# Tuning a nanobody against a bacterial UPF0033 domain

The site on this bacterial UPF0033 domain-containing protein poses a problem of mixed chemistry. A strand offers backbone hydrogen-bonding groups and hydrophobic side chains interrupted by an aspartate, while the neighbouring helical surface carries both positive and negative charges. A binder has to cover the nonpolar parts without leaving polar groups stranded.

Target sequence: MVWNSDSHYSNTSSGNNATGHDLECDLRGLRCPMNWVRAKVWLETLPAGSVVRLRLDDARGARELPRAAEAEGYAVLDVVHDAKANEWQILLEK

Starting nanobody: QVQLQESGGGLVQPGGSLRLSCAASGTISKINSLGWYRQAPGKERELVASIFRSGYTLYAESVEGRFTISRDNVKNTLYLQMNSLKPEDTAMYYCRDARHKSWGQGTQVTVSS

Modelled complex:
């Protein structure tokens, strides 16, 4: 399914090909579990093997999203806490 | 691909400690994400702890403050130090590179009063 309302808005680093370009989804402002729900809808539009970066500002989400992603078969490759920006970045592979 | 083999499980009393080991066939320091997982009877497999190439660690809420994940790049081994063990920690424990899809045999941890 096409992610028209948010994918059109949030495509700042969307990969127009599956070549391994960094793809980013900004989930700041969303709380657990809605941040993961929105991320999943976006991830479903991407090819298998895509490496993506999720941005969060929800500390609970930063702990729980990696667990949920692992449970659904995504590989969590890194978690970075940027304390100055008060955000977490989670690197995933579909 | 790096092959990983768990060991160190056993039977322990509540409040006790165990140290699980995960021997790697390849260079562990180059793996971006390593984790310990567990599966108790009748429950889904869950992430217990992860350590990333950056050194950042994550823990399940139920084990935070009691378990410590670490790696020794010289010995090429991942560890899980488990302290203050509880009966609910009883499970088969697995170590895994985040990019591998298959699960090994695991190592059984049983906490029995």
């Amino acid at each position: 399914m096409v992610w028209n309302s948010d994918s059109h808005y949030s495509n700042t680093s969307s990969g127009n090909n599956a070549t391994g370009h960094d793809l980013e989804c900004d989930l700041r402002g969303l709380r657990c579990p809605m941040n993961w729900v929105r991320a999943k809808v976006w991830l479903e539009t991407l090819p298998a093997g895509s490496v993506v970066r999720l941005r969060l500002d929800d500390a609970r989400g930063a702990r729980e999203l990696p667990r949920a992603a692992e449970a659904e078969g995504y590989a969590v490759l890194d978690v970075v806490h940027d304390a100055k920006a008060n955000e977490w970045q989670i690197l995933l592979e579909k | 691909q790096v092959q990983l083999q768990e060991s160190g499980g056993g039977l322990v009393q509540p409040g006790g400690s165990l140290r699980l080991s995960c021997a790697a066939s390849g260079t562990i320091s180059k793996i971006n994400s390593l984790g310990w997982y567990r599966q108790a009877p009748g429950k889904e497999r869950e992430l217990v702890a992860s350590i990333f190439r950056s050194g950042y660690t994550l823990y399940a809420e139920s084990v935070e403050g009691r378990f410590t994940i670490s790696r020794d790049n010289v010995k090429n081994t991942l560890y899980l130090q488990m302290n203050s063990l509880k009966p609910e920690d009883t499970a088969m424990y697995y170590c895994r590179d985040a990019r591998h899809k298959s699960w090994g045999q695991g190592t059984q941890v049983t906490v029995s009063s």

All structures and binding effects here are computational predictions, with no experimental measurement behind them. Numbering runs sequentially along each chain and follows no antibody scheme. Mutations are always in the binder, and target residues are identified as such.

At the start, the binder's CDR1 and CDR2 loops meet the target strand from Val76 to Val79. CDR2 also reaches the target helix, and CDR3 touches target Gly73, Leu77 and Glu93.

## Candidate 1

Phe52Trp + Ser54Asn underperforms the starting design in silico by a wide margin. In CDR2, Phe52 originally lies across target Val76 through Val79, and Ser54 hydrogen-bonds to target Asp78. Both replacements are larger and may crowd the strand, but no reliable pose emerges to show this.

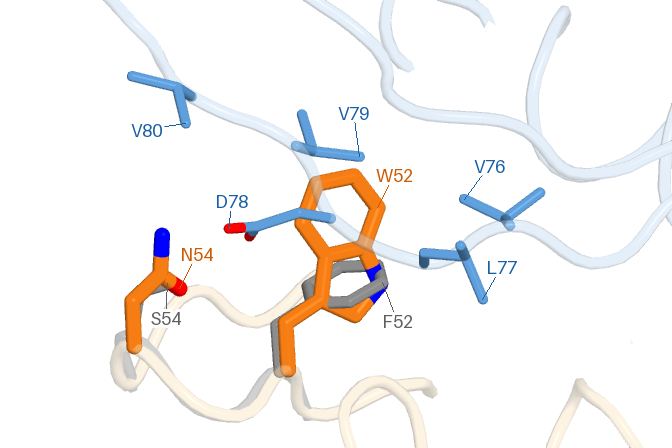
Phe52Trp + Ser54Asn overlaid on the earlier pose near target Val76 to Val80, with old side chains gray, new ones orange and target residues blue. Only one of the repeated predictions is pictured each time, with dashes for its possible hydrogen bonds; the discussion ignores those that don't recur across predictions.

## Candidate 2

With Phe52Ile + Tyr59Phe, the candidate underperforms in silico. Isoleucine gives up the flat ring that covers the target strand. CDR2's Tyr59 binds target Arg67 through its backbone, which phenylalanine retains, so position 52 is the likelier cause, although the binding mode is uncertain.

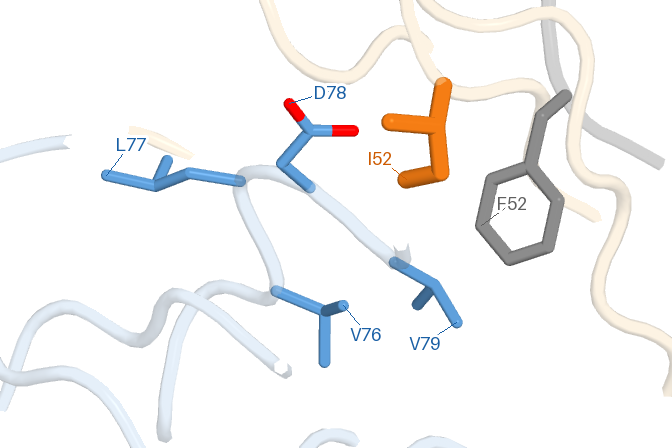
Phe52Ile beside target Val76 to Val79.

## Candidate 3

Ser54Gln + Leu58Phe underperforms in silico. Glutamine lengthens the side chain that bonds to target Asp78, and phenylalanine adds bulk where CDR2's Leu58 rests on target Pro66. Either could disturb the fit, and the model cannot place this candidate with confidence.

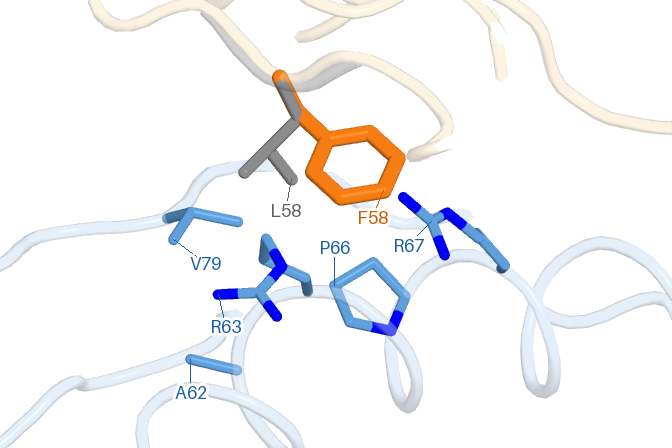
Leu58Phe overlaid on the earlier pose near target Arg63, Pro66 and Arg67.

## Candidate 4

Ser54Asp + Leu58Phe underperforms heavily in silico. Again there is no dependable pose. This candidate differs from the previous one only at position 54, so the deeper loss points to aspartate, plausibly repelled by target Asp78 where serine offers a hydrogen bond.

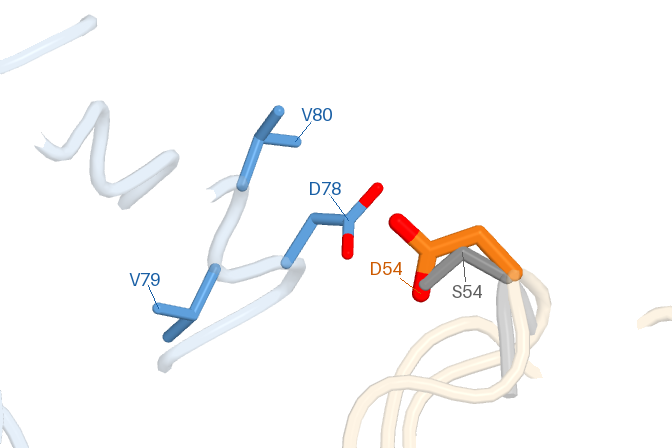
Ser54Asp overlaid on the earlier pose near target Asp78, Val79 and Val80.

## Candidate 5

The pair Leu58His + Arg99Pro underperforms by a large margin in silico. Histidine replaces the leucine against target Pro66. In CDR3, proline removes an arginine that lies on target Leu77 and forms a salt bridge with target Glu93, and it may also distort the loop. The new contacts are unresolved.

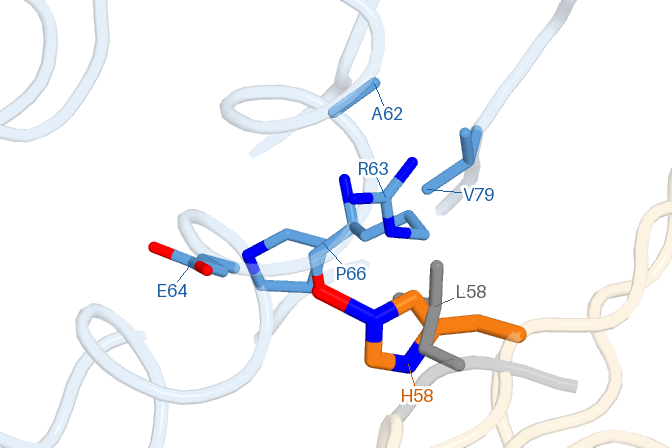
Leu58His near target Arg63, Glu64 and Pro66.

## Candidate 6

In silico, Arg99Met + Lys101Thr underperforms. Methionine cannot keep the salt bridge to target Glu93, and threonine may be too short to reproduce the hydrogen bond from CDR3's Lys101 to the backbone of target Gly73. Without a trustworthy pose, both explanations are tentative.

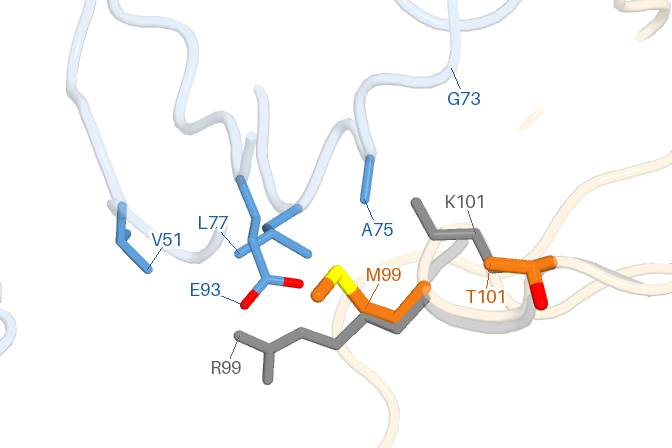
Arg99Met + Lys101Thr overlaid on the earlier pose near target Gly73, Leu77 and Glu93.

## Candidate 7

Ser33Leu + Tyr59Trp greatly underperforms in silico. CDR1's Ser33 hydrogen-bonds to the backbone of target Val76 and touches target Leu77, whereas leucine is bulkier and has no hydroxyl. Tryptophan enlarges the residue whose backbone binds target Arg67. No convincing pose separates these effects.

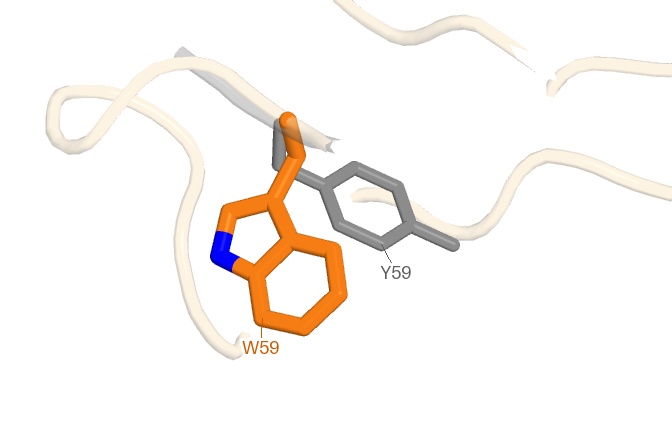
Tyr59Trp overlaid on the earlier pose, with no target residue near enough to draw.

## Candidate 8

Phe52Leu + Tyr56Ser underperforms sharply in silico. Both CDR2 rings that contact target Val79 are gone, and the model finds no settled arrangement. The smaller side chains probably leave too much of the strand uncovered.

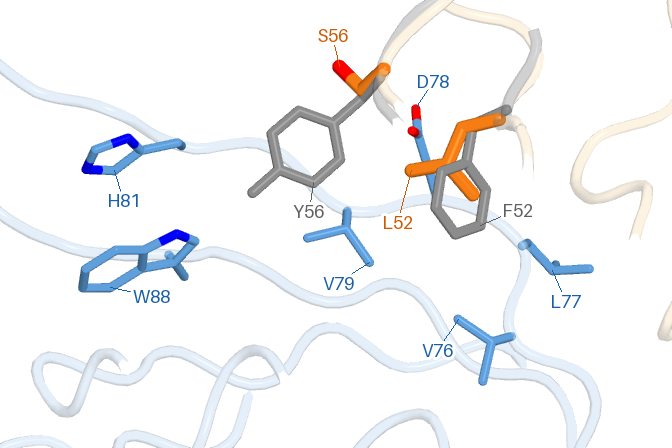
Phe52Leu + Tyr56Ser overlaid on the earlier pose near target Val76 to Val79 and Trp88.

## Candidate 9

Phe52Tyr + Ala98Leu outperforms the starting design in silico and becomes the best design so far. Tyr52 keeps a ring against target Val76, Asp78 and Val79, while CDR3's Leu98, like the alanine before it, only grazes the target.

The pose shifts. Binder Ser33 stops packing on target Leu77 and moves its hydrogen bond from the backbone of target Val76 to that of Leu77. Binder Ser54 gains a backbone bond to target Asp78, and binder Tyr59 loses its bond to target Arg67. The gain may reflect this reseating, and neither mutation can take sole credit.

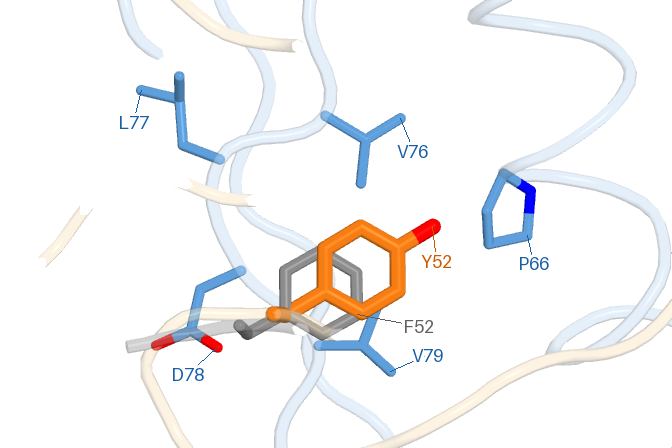
Phe52Tyr beside target Pro66 and Val76 to Val79.

## Candidate 10

Leu58Asp + His100Ser outperforms the best design so far in silico, and both mutations carry forward. Where Leu58 only rests against target Arg63 and Pro66, Asp58 forms salt bridges with target Arg63 and Arg67. CDR3's position 100 has no lasting contact either way, so charge pairing is the likelier explanation.

Elsewhere, binder Tyr59 regains its bond to target Arg67 and binder Arg96 pairs with target Glu70, while binder Tyr56 loses a hydrogen bond to target Trp88.

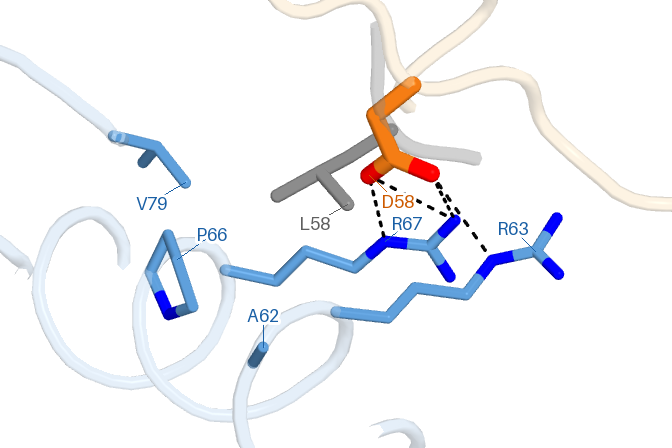
Leu58Asp near target Arg63, Pro66 and Arg67.

## Candidate 11

Ser54Ile + Arg99Trp underperforms the best design so far by a wide margin in silico. Ser54 now hydrogen-bonds to target Asp78 and the backbone of Val79 while touching Val80, a polar niche that seems ill suited to isoleucine. Tryptophan adds bulk where Arg99 meets target Leu77. The resulting pose is indeterminate.

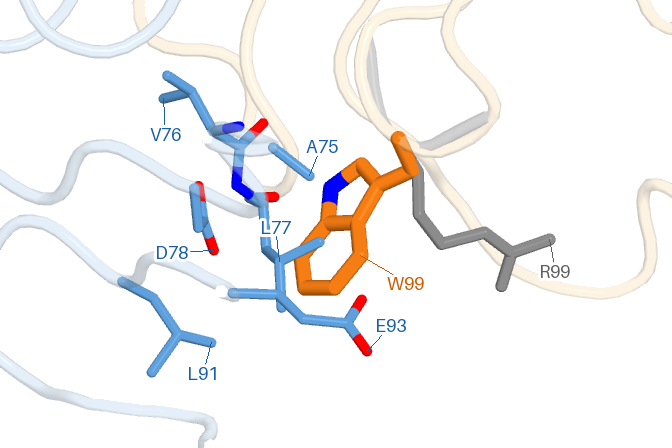
Arg99Trp overlaid on the earlier pose near target Leu77, Leu91 and Glu93.

## Candidate 12

Tyr56Phe + Asp58Asn underperforms in silico. Phe56 preserves the packing on target Val79 and Trp88, but neutral Asn58 forfeits both salt bridges and merely brushes the helix. Binder Arg53 also loses its backbone bond and packing with target Asp78. Asparagine is close to aspartate in size, which suggests that the charge matters.

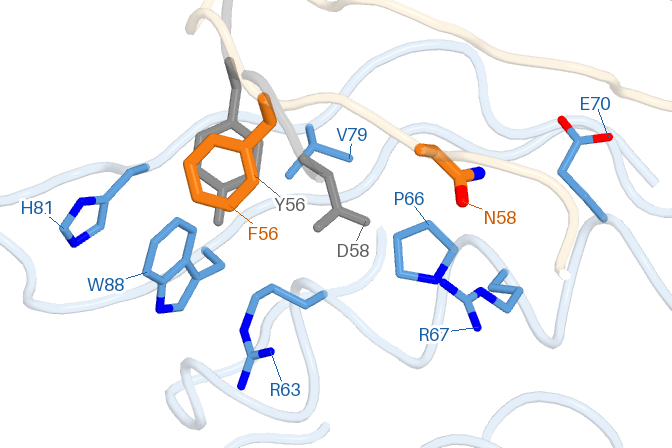
Tyr56Phe + Asp58Asn near target Arg63, Arg67, Val79 and Trp88.

## Candidate 13

With Tyr52His + Tyr56Thr, the candidate underperforms severely in silico. Two tyrosines that flank target Val79 give way to smaller polar residues. Weaker hydrophobic cover is a reasonable inference, though no reliable pose supports it.

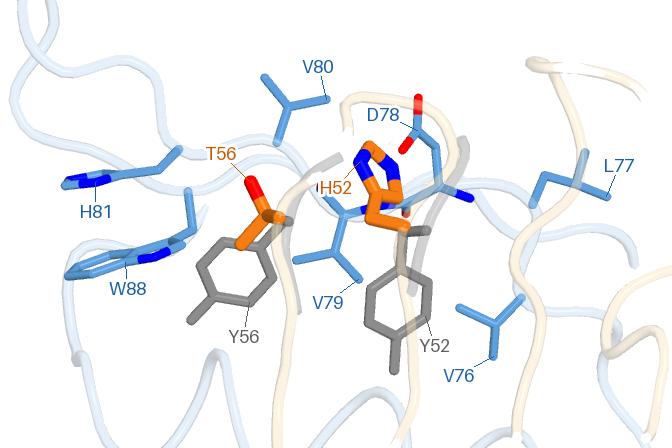
Tyr52His + Tyr56Thr overlaid on the earlier pose near target Val76, Val79 and Trp88.

## Candidate 14

Tyr56Phe + Leu98Glu greatly underperforms in silico. Phe56 again keeps its packing, but Glu98 puts a negative charge near target Glu70, which leucine only skims. Repulsion may explain why binder Arg96 loses its salt bridge there. Binder Ser33's bond to target Leu77 and binder Arg53's packing on target Asp78 also disappear.

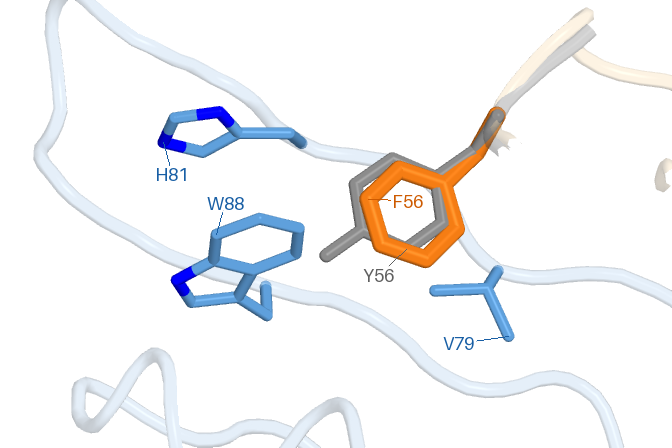
Tyr56Phe beside target Val79, His81 and Trp88.

## Candidate 15

Tyr52Phe + Arg53Tyr roughly matches the best design so far in silico and is not kept. Phe52 covers the same strand residues as tyrosine. In CDR2, Tyr53 loses arginine's salt bridge to target Asp78 but retains the backbone bond and packing. Neither that charge nor the Tyr52 hydroxyl appears essential, unless the two effects cancel.

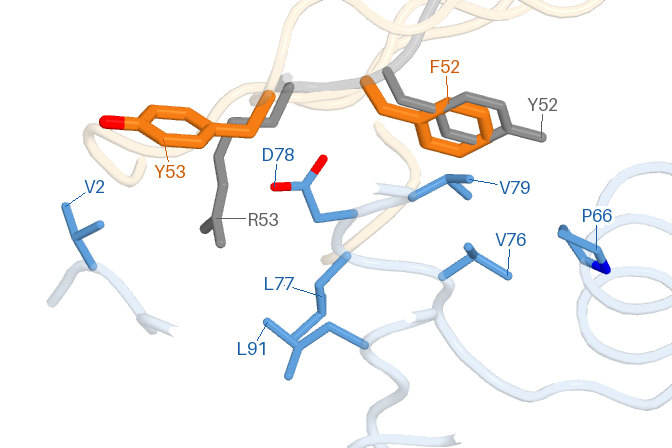
Tyr52Phe + Arg53Tyr near target Pro66 and Val76 to Val79.

## Candidate 16

Leu34Met + Tyr56Leu outperforms in silico and becomes the best design so far. Leu56 stays on target Val79 but lets go of Trp88, suggesting that a ring is unnecessary here. CDR1's position 34 has no persistent target contact before or after. Binder Tyr37 gains packing on target Glu70, and Leu98 forms a backbone-to-backbone hydrogen bond with target Val76. Either mutation could drive this adjustment.

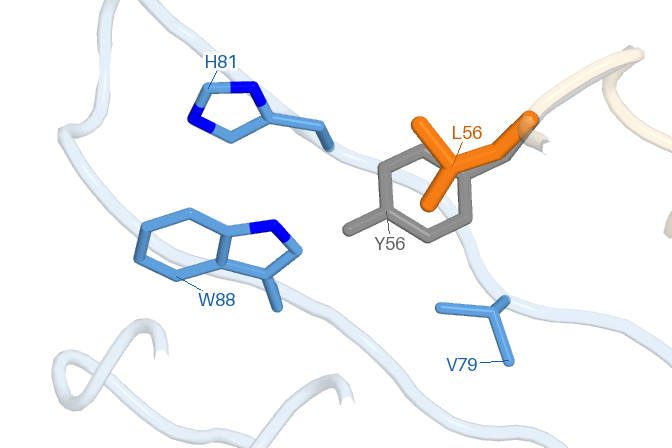
Tyr56Leu beside target Val79, His81 and Trp88.

## Candidate 17

Ile31Val + Thr57Leu outperforms the best design so far in silico and takes its place. Neither position 31 in CDR1 nor position 57 in CDR2 steadily touches the target, before or after, so the contacts do not explain the gain.

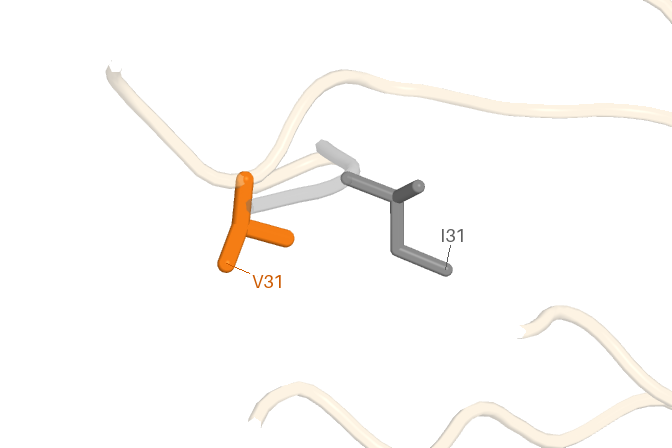
Ile31Val, with no target residue near enough to draw.

## Candidate 18

Leu56Asp + Arg99Met underperforms by a large margin in silico. Met99 keeps arginine's packing on target Leu77, whereas Asp56 makes only glancing contact with target Val79 and His81. Trading hydrophobic cover for a carboxylate is the more visible problem, though losing the arginine may contribute.

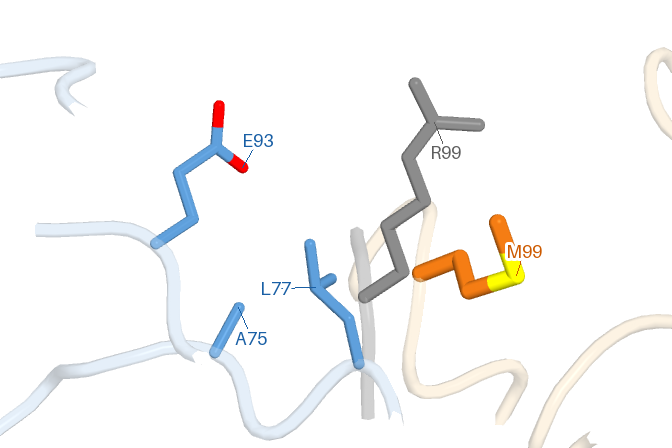
Arg99Met near target Ala75, Leu77 and Glu93.

## What this target wants from a binder

Candidate 17 is the best overall and far outperforms the start in silico, with a confidently modelled interface. It carries Ile31Val + Leu34Met + Phe52Tyr + Tyr56Leu + Thr57Leu + Leu58Asp + Ala98Leu + His100Ser.

Final sequence: QVQLQESGGGLVQPGGSLRLSCAASGTISKVNSMGWYRQAPGKERELVASIYRSGLLDYAESVEGRFTISRDNVKNTLYLQMNSLKPEDTAMYYCRDLRSKSWGQGTQVTVSS

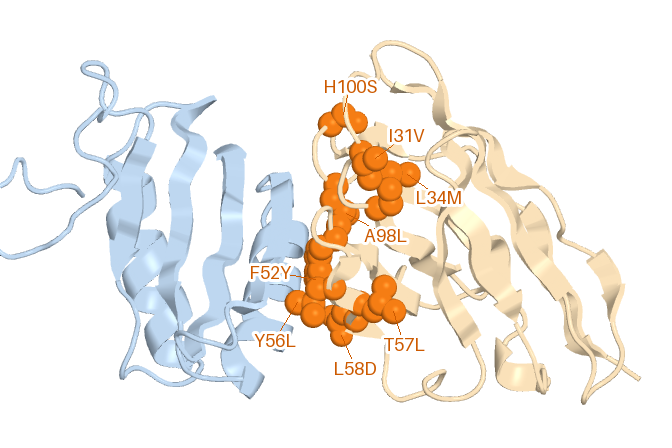
The final complex, with the target pale blue, the binder pale orange and the mutated side chains as orange spheres.

Along the target strand, the predictions favor tyrosine or phenylalanine at binder position 52 and a hydrophobic residue such as leucine at 56, together covering target Val79. They favor small hydrogen-bonding serines at 33 and 54. Backbone bonds from binder Arg53 to target Asp78 and from binder Leu98 to target Val76 add to this contact. Binder Arg99 lies on target Leu77, and binder Lys101 reaches target Gly73 and Ala75.

At the helix, the predictions favor complementary charge. Binder Asp58 pairs with target Arg63 and Arg67, supported by binder Glu64 and the backbone of Tyr59, while binder Arg96 and Tyr37 engage target Glu70.

Because every candidate changes two positions, the cautions are inferences. The predictions disfavor enlarging Ser54, putting small polar residues at 56, neutralizing Asp58, replacing Arg99, and placing acidic side chains next to target Asp78 or Glu70.